Designing a minibinder against a ClbS/DfsB family protein

The surface that the binder covers is a helical stretch of the target, a ClbS/DfsB family four-helix bundle protein, together with the loops at either end. It is rich in alanine, with a few larger nonpolar residues and some polar and charged ones. The binder is a 69-residue minibinder that meets it mainly through helices 2 and 4. All structures and outcomes here come from computational prediction, not measurement, and real binding may differ.

Target sequence: MTMTRVETLDRIERSWQALDDLAGGLDSDRLQTPVSDGWTVKDHLIHLAAWEDSLLALLESRDRAAAMGAPGLEEAGTDAINAAVHVQHRDDAPEEAVSGFRESHRRLLDRLGQLSDEDLSRPYSYYQPDADGPEEPSPVSGWIAGNTFEHYEEHLAYIRAALERAPDSR

Starting binder: SNMSAEEAAEELNRLYKEDITGFVELTAALSLDEFKDLKAYLSASDSPDDQKVLKFAAAFFYHINGLSD

The predicted pose of the binder on its target:
Amino acid sequence: MTMTRVETLDRIERSWQALDDLAGGLDSDRLQTPVSDGWTVKDHLIHLAAWEDSLLALLESRDRAAAMGAPGLEEAGTDAINAAVHVQHRDDAPEEAVSGFRESHRRLLDRLGQLSDEDLSRPYSYYQPDADGPEEPSPVSGWIAGNTFEHYEEHLAYIRAALERAPDSR
Amino acid sequence: SNMSAEEAAEELNRLYKEDITGFVELTAALSLDEFKDLKAYLSASDSPDDQKVLKFAAAFFYHINGLSD
Repeated sequence: MTMTRVETLDRIERSWQALDDLAGGLDSDRLQTPVSDGWTVKDHLIHLAAWEDSLLALLESRDRAAAMGAPGLEEAGTDAINAAVHVQHRDDAPEEAVSGFRESHRRLLDRLGQLSDEDLSRPYSYYQPDADGPEEPSPVSGWIAGNTFEHYEEHLAYIRAALERAPDSR
Repeated sequence: SNMSAEEAAEELNRLYKEDITGFVELTAALSLDEFKDLKAYLSASDSPDDQKVLKFAAAFFYHINGLSD
């Protein structure tokens, strides 16, 4: 079942707000709590922001991997891009990471607010016409969902489970 | 890292195939001098695998060091 533009934006804002509320309640040490795979809470926030930057680039017909700080790595695959993001930002100060997380979201919301229901139904290839290979017919709304509320909800669950295992105080 | 160009090329080839996260991490750990030697070594190679390694390692290394080719 396809969500409307209004439903999509509402779910994006609510799911992102849950992440922002959680992050805002953590001090610098708790933002560095290990979650999984050698990543801390901060690293997950940076990762989510990078994929928002990728989505913004998609919607602006720009190079997605370059927008994530991984220019030229698209053909090496998603794991290479994620590693490139992590290596570049793993030593960022927690307050800078949270600030960037908020700024990436603000820029993305500004762009999403300009889109109509028709824009959400257009195929990926409408936004990325210069991509090599077969035309991608899937509507861009799936990429929006996958890089926003689906992604936020997935990582929020990981972060919550990790914080419950290592409560700050009792 | 303190690797010769040949050692770096061999390890990057292995990591690209077996552990792409490790490929990215090793590339980021190269010094400028190590990367220059690696680039010269790979550029001289007729191996398609070496050219693929060069392509991806150079793209990332230049980006993180603020360089252009």

At the start, binder helix 2 lays I20, T21 and V24 along the target's D79, A80, A83, A84 and V87. Binder helix 4 uses K55, F56, A59, F60, H63 and I64 to cover the target from G69 to A76, and to reach A84 and Q88. Each trial makes replacements in the baseline, meaning the best design so far, and is compared with it.

Trial 1 makes two replacements in helix 4, K55Y and F60Q. The binder's K55 forms a salt bridge with the target's E75, while F60 rests against the target's L73, A84 and Q88. Introducing the pair sharply lowers predicted affinity. Y55 lies against G72, and Q60 keeps L73 and hydrogen-bonds to Q88 and the G69 backbone. The new bonds probably cannot repay the loss of both a charge pair and an aromatic ring, though the two effects cannot be separated.

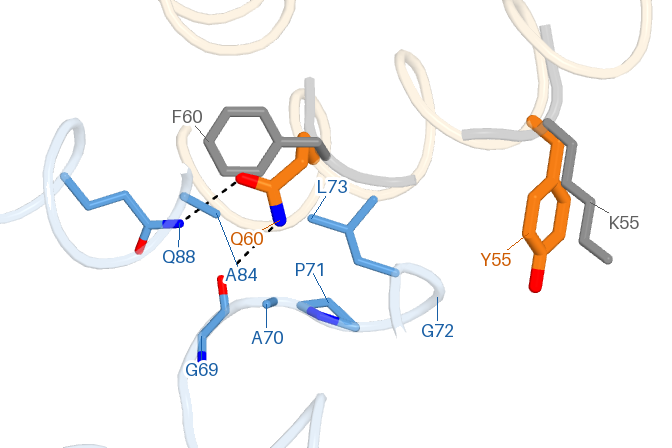
F60Q and K55Y near target G69, G72, L73, A84 and Q88, with old side chains in gray, new ones in orange and target residues in blue. Only one of the repeated predictions is pictured each time, with dashes for its possible hydrogen bonds; the text goes by what most predictions agree on, which may be fewer bonds.

Trial 2 combines V24I with F56K. In the binder, V24 sits on the target's A83, A84 and V87, and F56 on its L73, E75 and A76. This variant is predicted to lose a great deal of affinity. I24 reaches L73 and A80 but leaves V87. K56 takes over the salt bridge to E75 from K55, so the binder gives up nonpolar packing at 56 without gaining an extra charge pair, which may explain the drop.

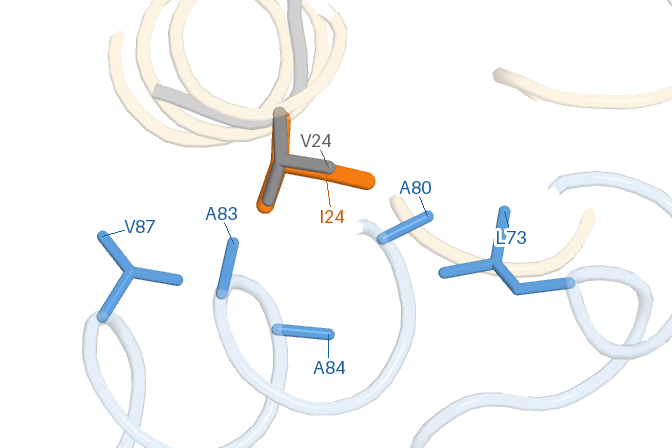
V24I beside target L73, A80, A83, A84 and V87.

Trial 3 pairs F56M with F60Y, changing both phenylalanines that touch the target's L73. The pair is predicted to weaken binding. M56 contacts only A76, while Y60 holds L73 and A84 and hydrogen-bonds to the A84 backbone. The K55 salt bridge disappears, a plausible cost even though K55 itself is unchanged.

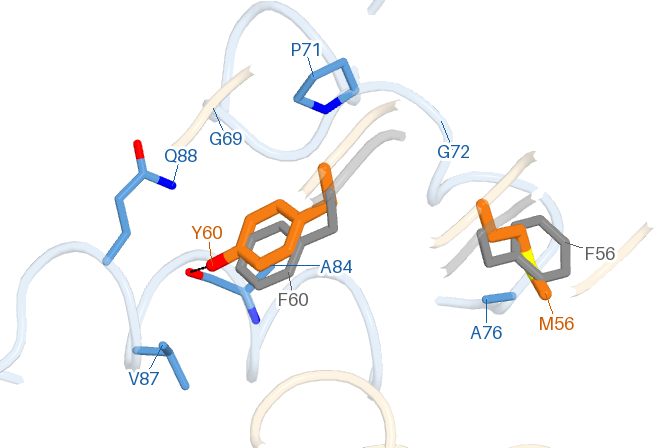
F60Y and F56M with target G72, A76, A84 and Q88.

Trial 4 tests H63T alone. This binder histidine lies against the target's loop residues G69 and P71 and hydrogen-bonds to both the G69 backbone and Q88. With H63T, the modelled complex seems more loosely bound. T63 retains only P71. Threonine is probably too short to bridge loop and helix as the histidine ring does.

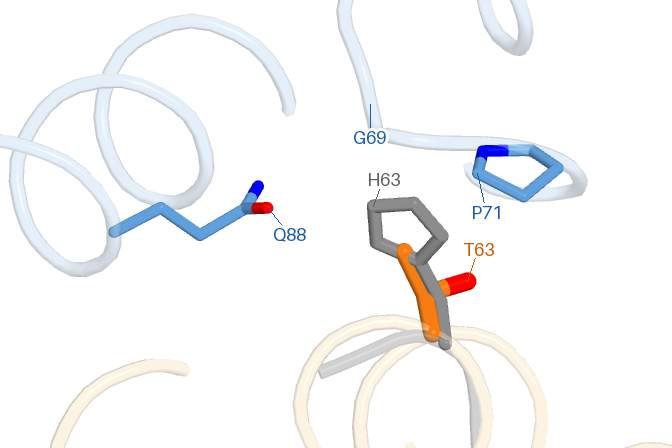
H63T beside target G69, P71 and Q88.

Trial 5 brings F56K together with F60M, removing the binder rings that span the target from L73 to Q88. The prediction places this variant far below the baseline. No reliable bound arrangement emerges, so there are no new contacts to read. Two flexible chains, one of them charged, may define the binding face poorly.

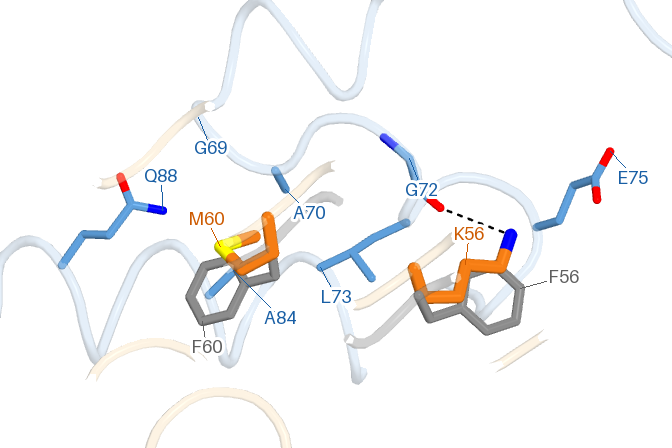
F60M and F56K near target L73, E75, A84 and Q88.

Trial 6 makes A28V in helix 2 and F60P in helix 4. The binder's A28 only grazes the target's V87, whereas F60 reaches L73, A84 and Q88. Introducing these replacements lowers predicted affinity. V28 still only grazes V87, and P60 keeps just L73. Proline covers little surface and tends to disrupt helices, making it the likelier culprit, although it is not tested alone.

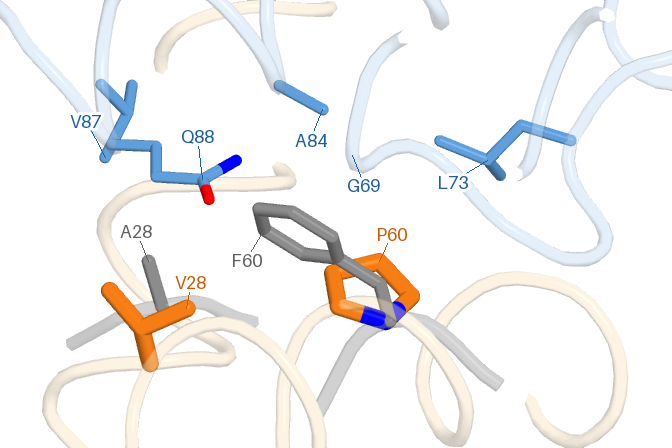
F60P and A28V with target L73, A84, V87 and Q88.

Trial 7 tries F56W with F60M, again at the two binder phenylalanines that flank the target's L73. The variant is expected to lose much of its affinity. Its position on the target is too uncertain for contacts to explain why. F60M is shared with trial 5, but each time it comes with a change at 56.

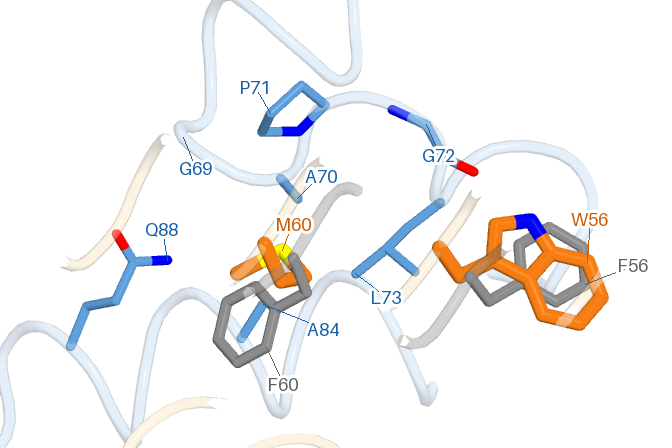
F56W and F60M near target G72, L73, A84 and Q88.

Trial 8 introduces I20D and H63E. The binder's I20 rests on the target's D79 and A80, and H63 links G69 to Q88. In the computation, the pair greatly weakens binding, and no dependable placement is found. An aspartate beside D79 would face repulsion, and a glutamate cannot normally donate a hydrogen bond to a backbone carbonyl. Either could contribute.

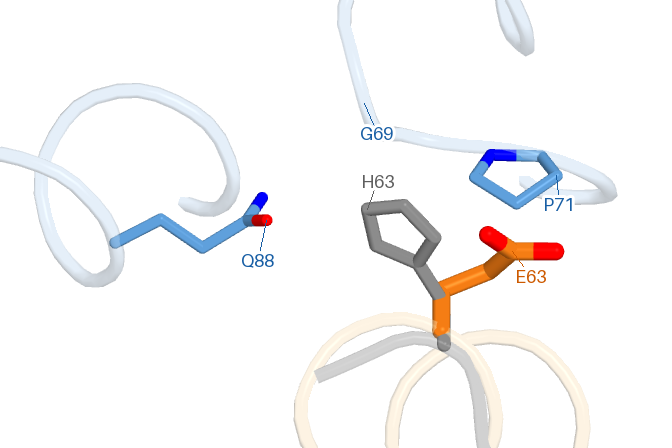
H63E, with the variant laid onto the earlier design's pose, beside target G69, P71 and Q88.

Trial 9 makes the single replacement F60W, enlarging the binder ring that sits on the target's L73, A84 and Q88. With it, the modelled complex seems about as tightly bound, and the baseline stays. W60 preserves those contacts and adds V87. The site apparently has room for a larger aromatic, but extra contact does not automatically bring a benefit.

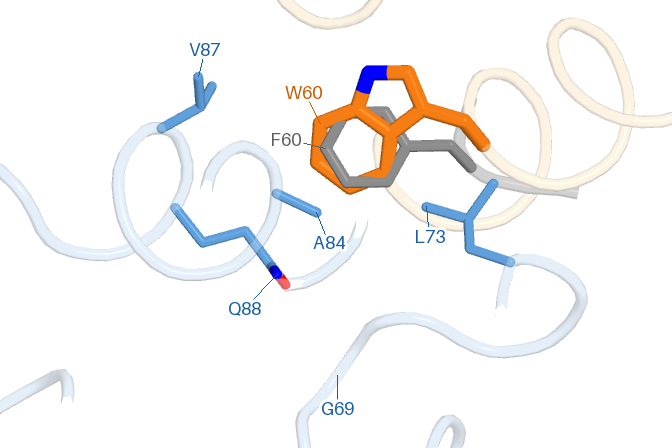
F60W among target L73, A84, V87 and Q88.

Trial 10 tests K55R, at the binder lysine paired with the target's E75. Its predicted binding falls below the baseline. R55 still makes the salt bridge, but the neighboring F56 loses touch with L73. Charge alone is therefore not enough, and the bulkier arginine tip may shift how helix 4 sits.

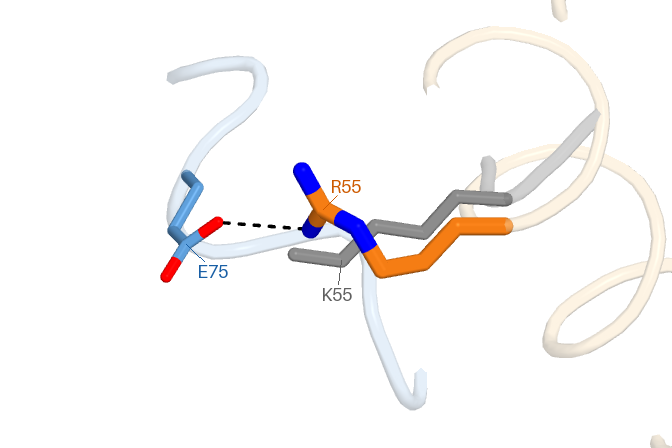
K55R beside target E75.

Trial 11 reverses a charge in helix 2 with E25K. The binder's E25 makes only glancing contact with the target's V87 and R90. Introducing E25K lowers predicted affinity by a large margin. K25 still brushes V87 but no longer R90. Attraction to that arginine has probably become repulsion, a reminder that charges act beyond close contact.

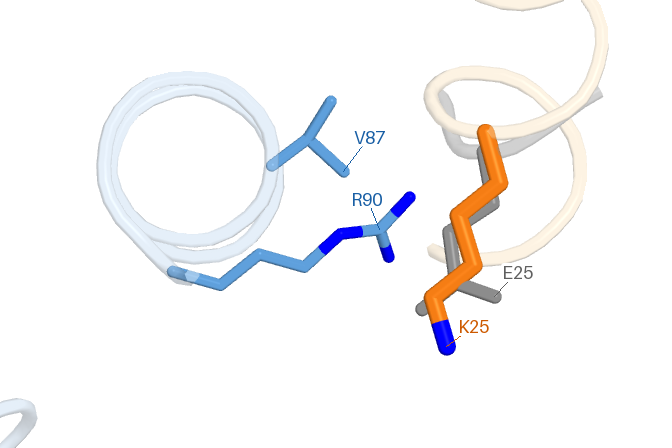
E25K near target V87 and R90.

Trial 12 combines V24R and E25R. The binder's V24 covers the target's A83, A84 and V87, with E25 close to R90. The double-arginine variant suffers a large predicted loss of affinity and has no trustworthy docked position. R24 would bring charge onto a nonpolar patch, and R25 repeats the charge reversal of trial 11.

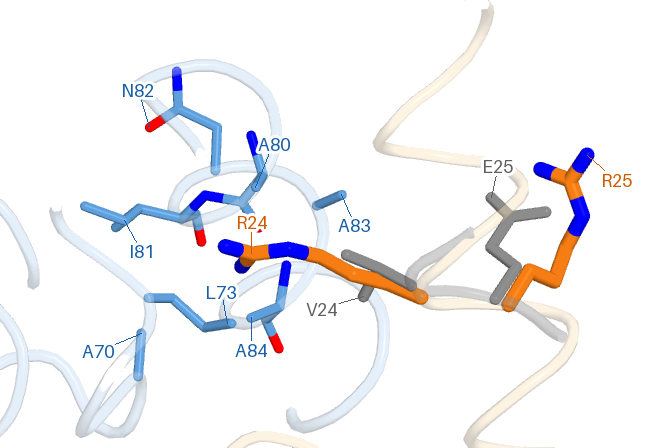
V24R and E25R, with the variant laid onto the earlier design's pose, near target L73, A80, A83 and A84.

Trial 13 makes F56A and F60Y. The binder's F56 covers the target's L73, E75 and A76, and F60 covers L73, A84 and Q88. Together the replacements are predicted to weaken binding greatly. A56 only skims G72 and L73, and Y60 holds L73 and A84 without Q88. Trial 3, with the same tyrosine, loses less, suggesting that alanine is too small at 56.

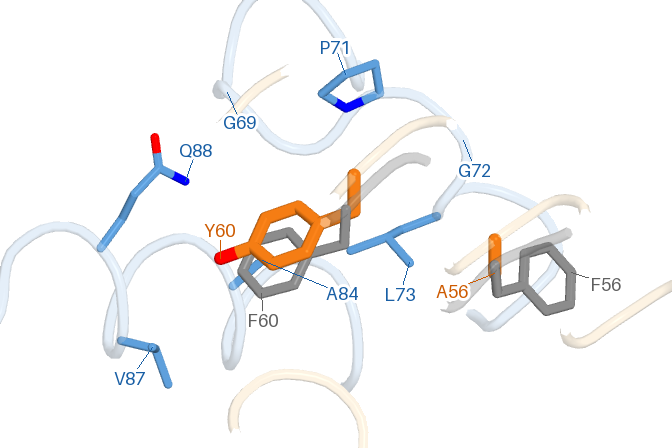
F60Y and F56A with target G72, L73, A84 and Q88.

Trial 14 pairs Y16W in helix 1 with K55H. The binder's Y16 lightly touches the target's A76, and K55 bridges to E75. With both replacements, the modelled complex seems much more loosely bound. W16 settles against A76, but H55 hardly reaches E75. Histidine is shorter than lysine and mostly uncharged, so the missing salt bridge is a likely cause.

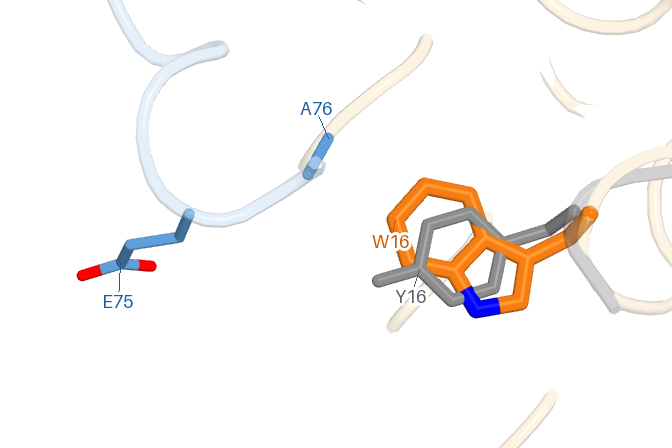
Y16W near target E75 and A76.

Trial 15 tests F56V alone, shrinking the binder side chain that lies on the target's L73, E75 and A76. The prediction puts this variant above the baseline, and it becomes the new baseline. V56 packs against E75, while the binder's Y16 and I20 gain contact with A76, and A28 with V87. F60 loses Q88. A compact valine may let the other helices settle closer while offering more surface than alanine. Y16 also reaches A76 in trials 3 and 13, so that contact alone cannot explain the gain.

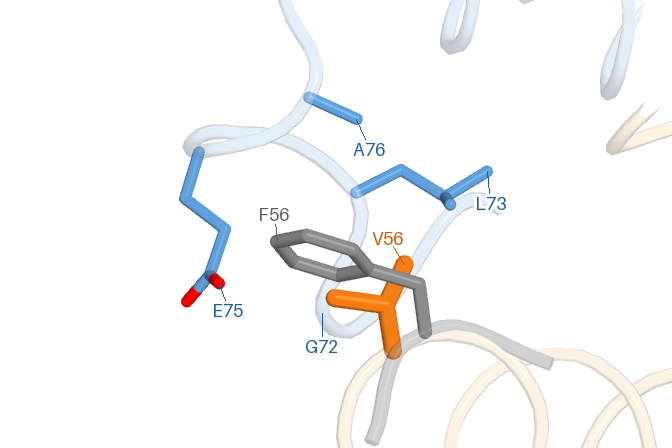
F56V beside target G72, L73, E75 and A76.

Trial 16 adds S4T and V24F to the F56V baseline. The binder's S4 lies in a loop with no lasting target contact, and V24 now rests on the target's A80, A83 and A84. Introducing the pair raises predicted affinity, and both are carried forward. F24 keeps the three alanines and extends to L73 and V87, and E25 forms a salt bridge with R90. I20 moves from A76 and D79 toward A83, and Y16 leaves A76. Small alanines leave room for a broad ring, and T4 stays off the interface, so V24F is the likelier cause, though it is not isolated.

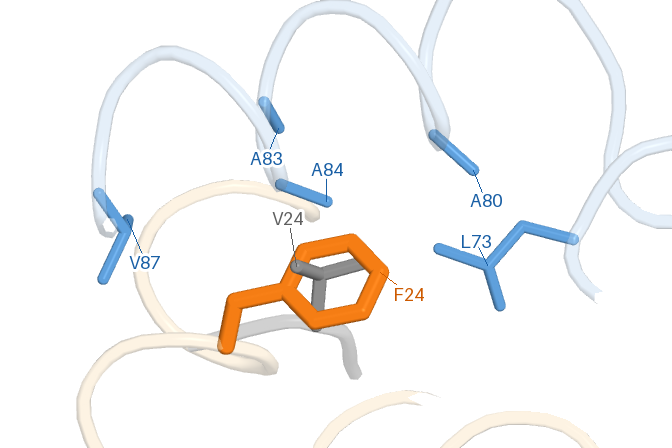
V24F among target L73, A80, A83, A84 and V87.

The best design overall carries S4T, V24F and F56V. It is predicted to bind far better than the start, with a confidently modelled interface.

Final binder: SNMTAEEAAEELNRLYKEDITGFFELTAALSLDEFKDLKAYLSASDSPDDQKVLKVAAAFFYHINGLSD

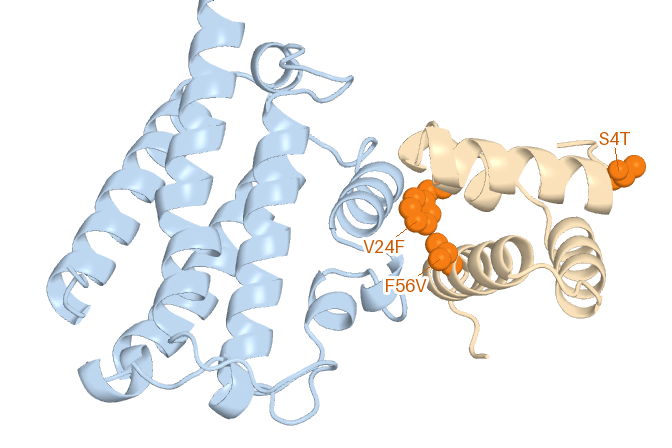
The whole final complex, with the target in pale blue, the binder in pale orange and side chains that differ from the start as orange spheres.

On this target, the predictions favor a nonpolar center with matched charges at its edges. The patch formed by the target's L73, A80, A83, A84 and V87 suits phenylalanine at binder position 24, supported by I20. Position 60 suits an aromatic, with phenylalanine and tryptophan about equal. Position 56 does best with compact, nonpolar valine, which touches L73 in the final model.

Around that center, the predictions favor lysine at binder position 55 for the target's E75, glutamate at 25 for R90, and histidine at 63 to link the G69 backbone with Q88. They argue against a positive charge at 25, a short threonine at 63 and even the conservative arginine at 55. Less certainly, because these come only in pairs, they argue against charges at 20, 24, 56 or 63, alanine at 56, and giving up the ring at 60.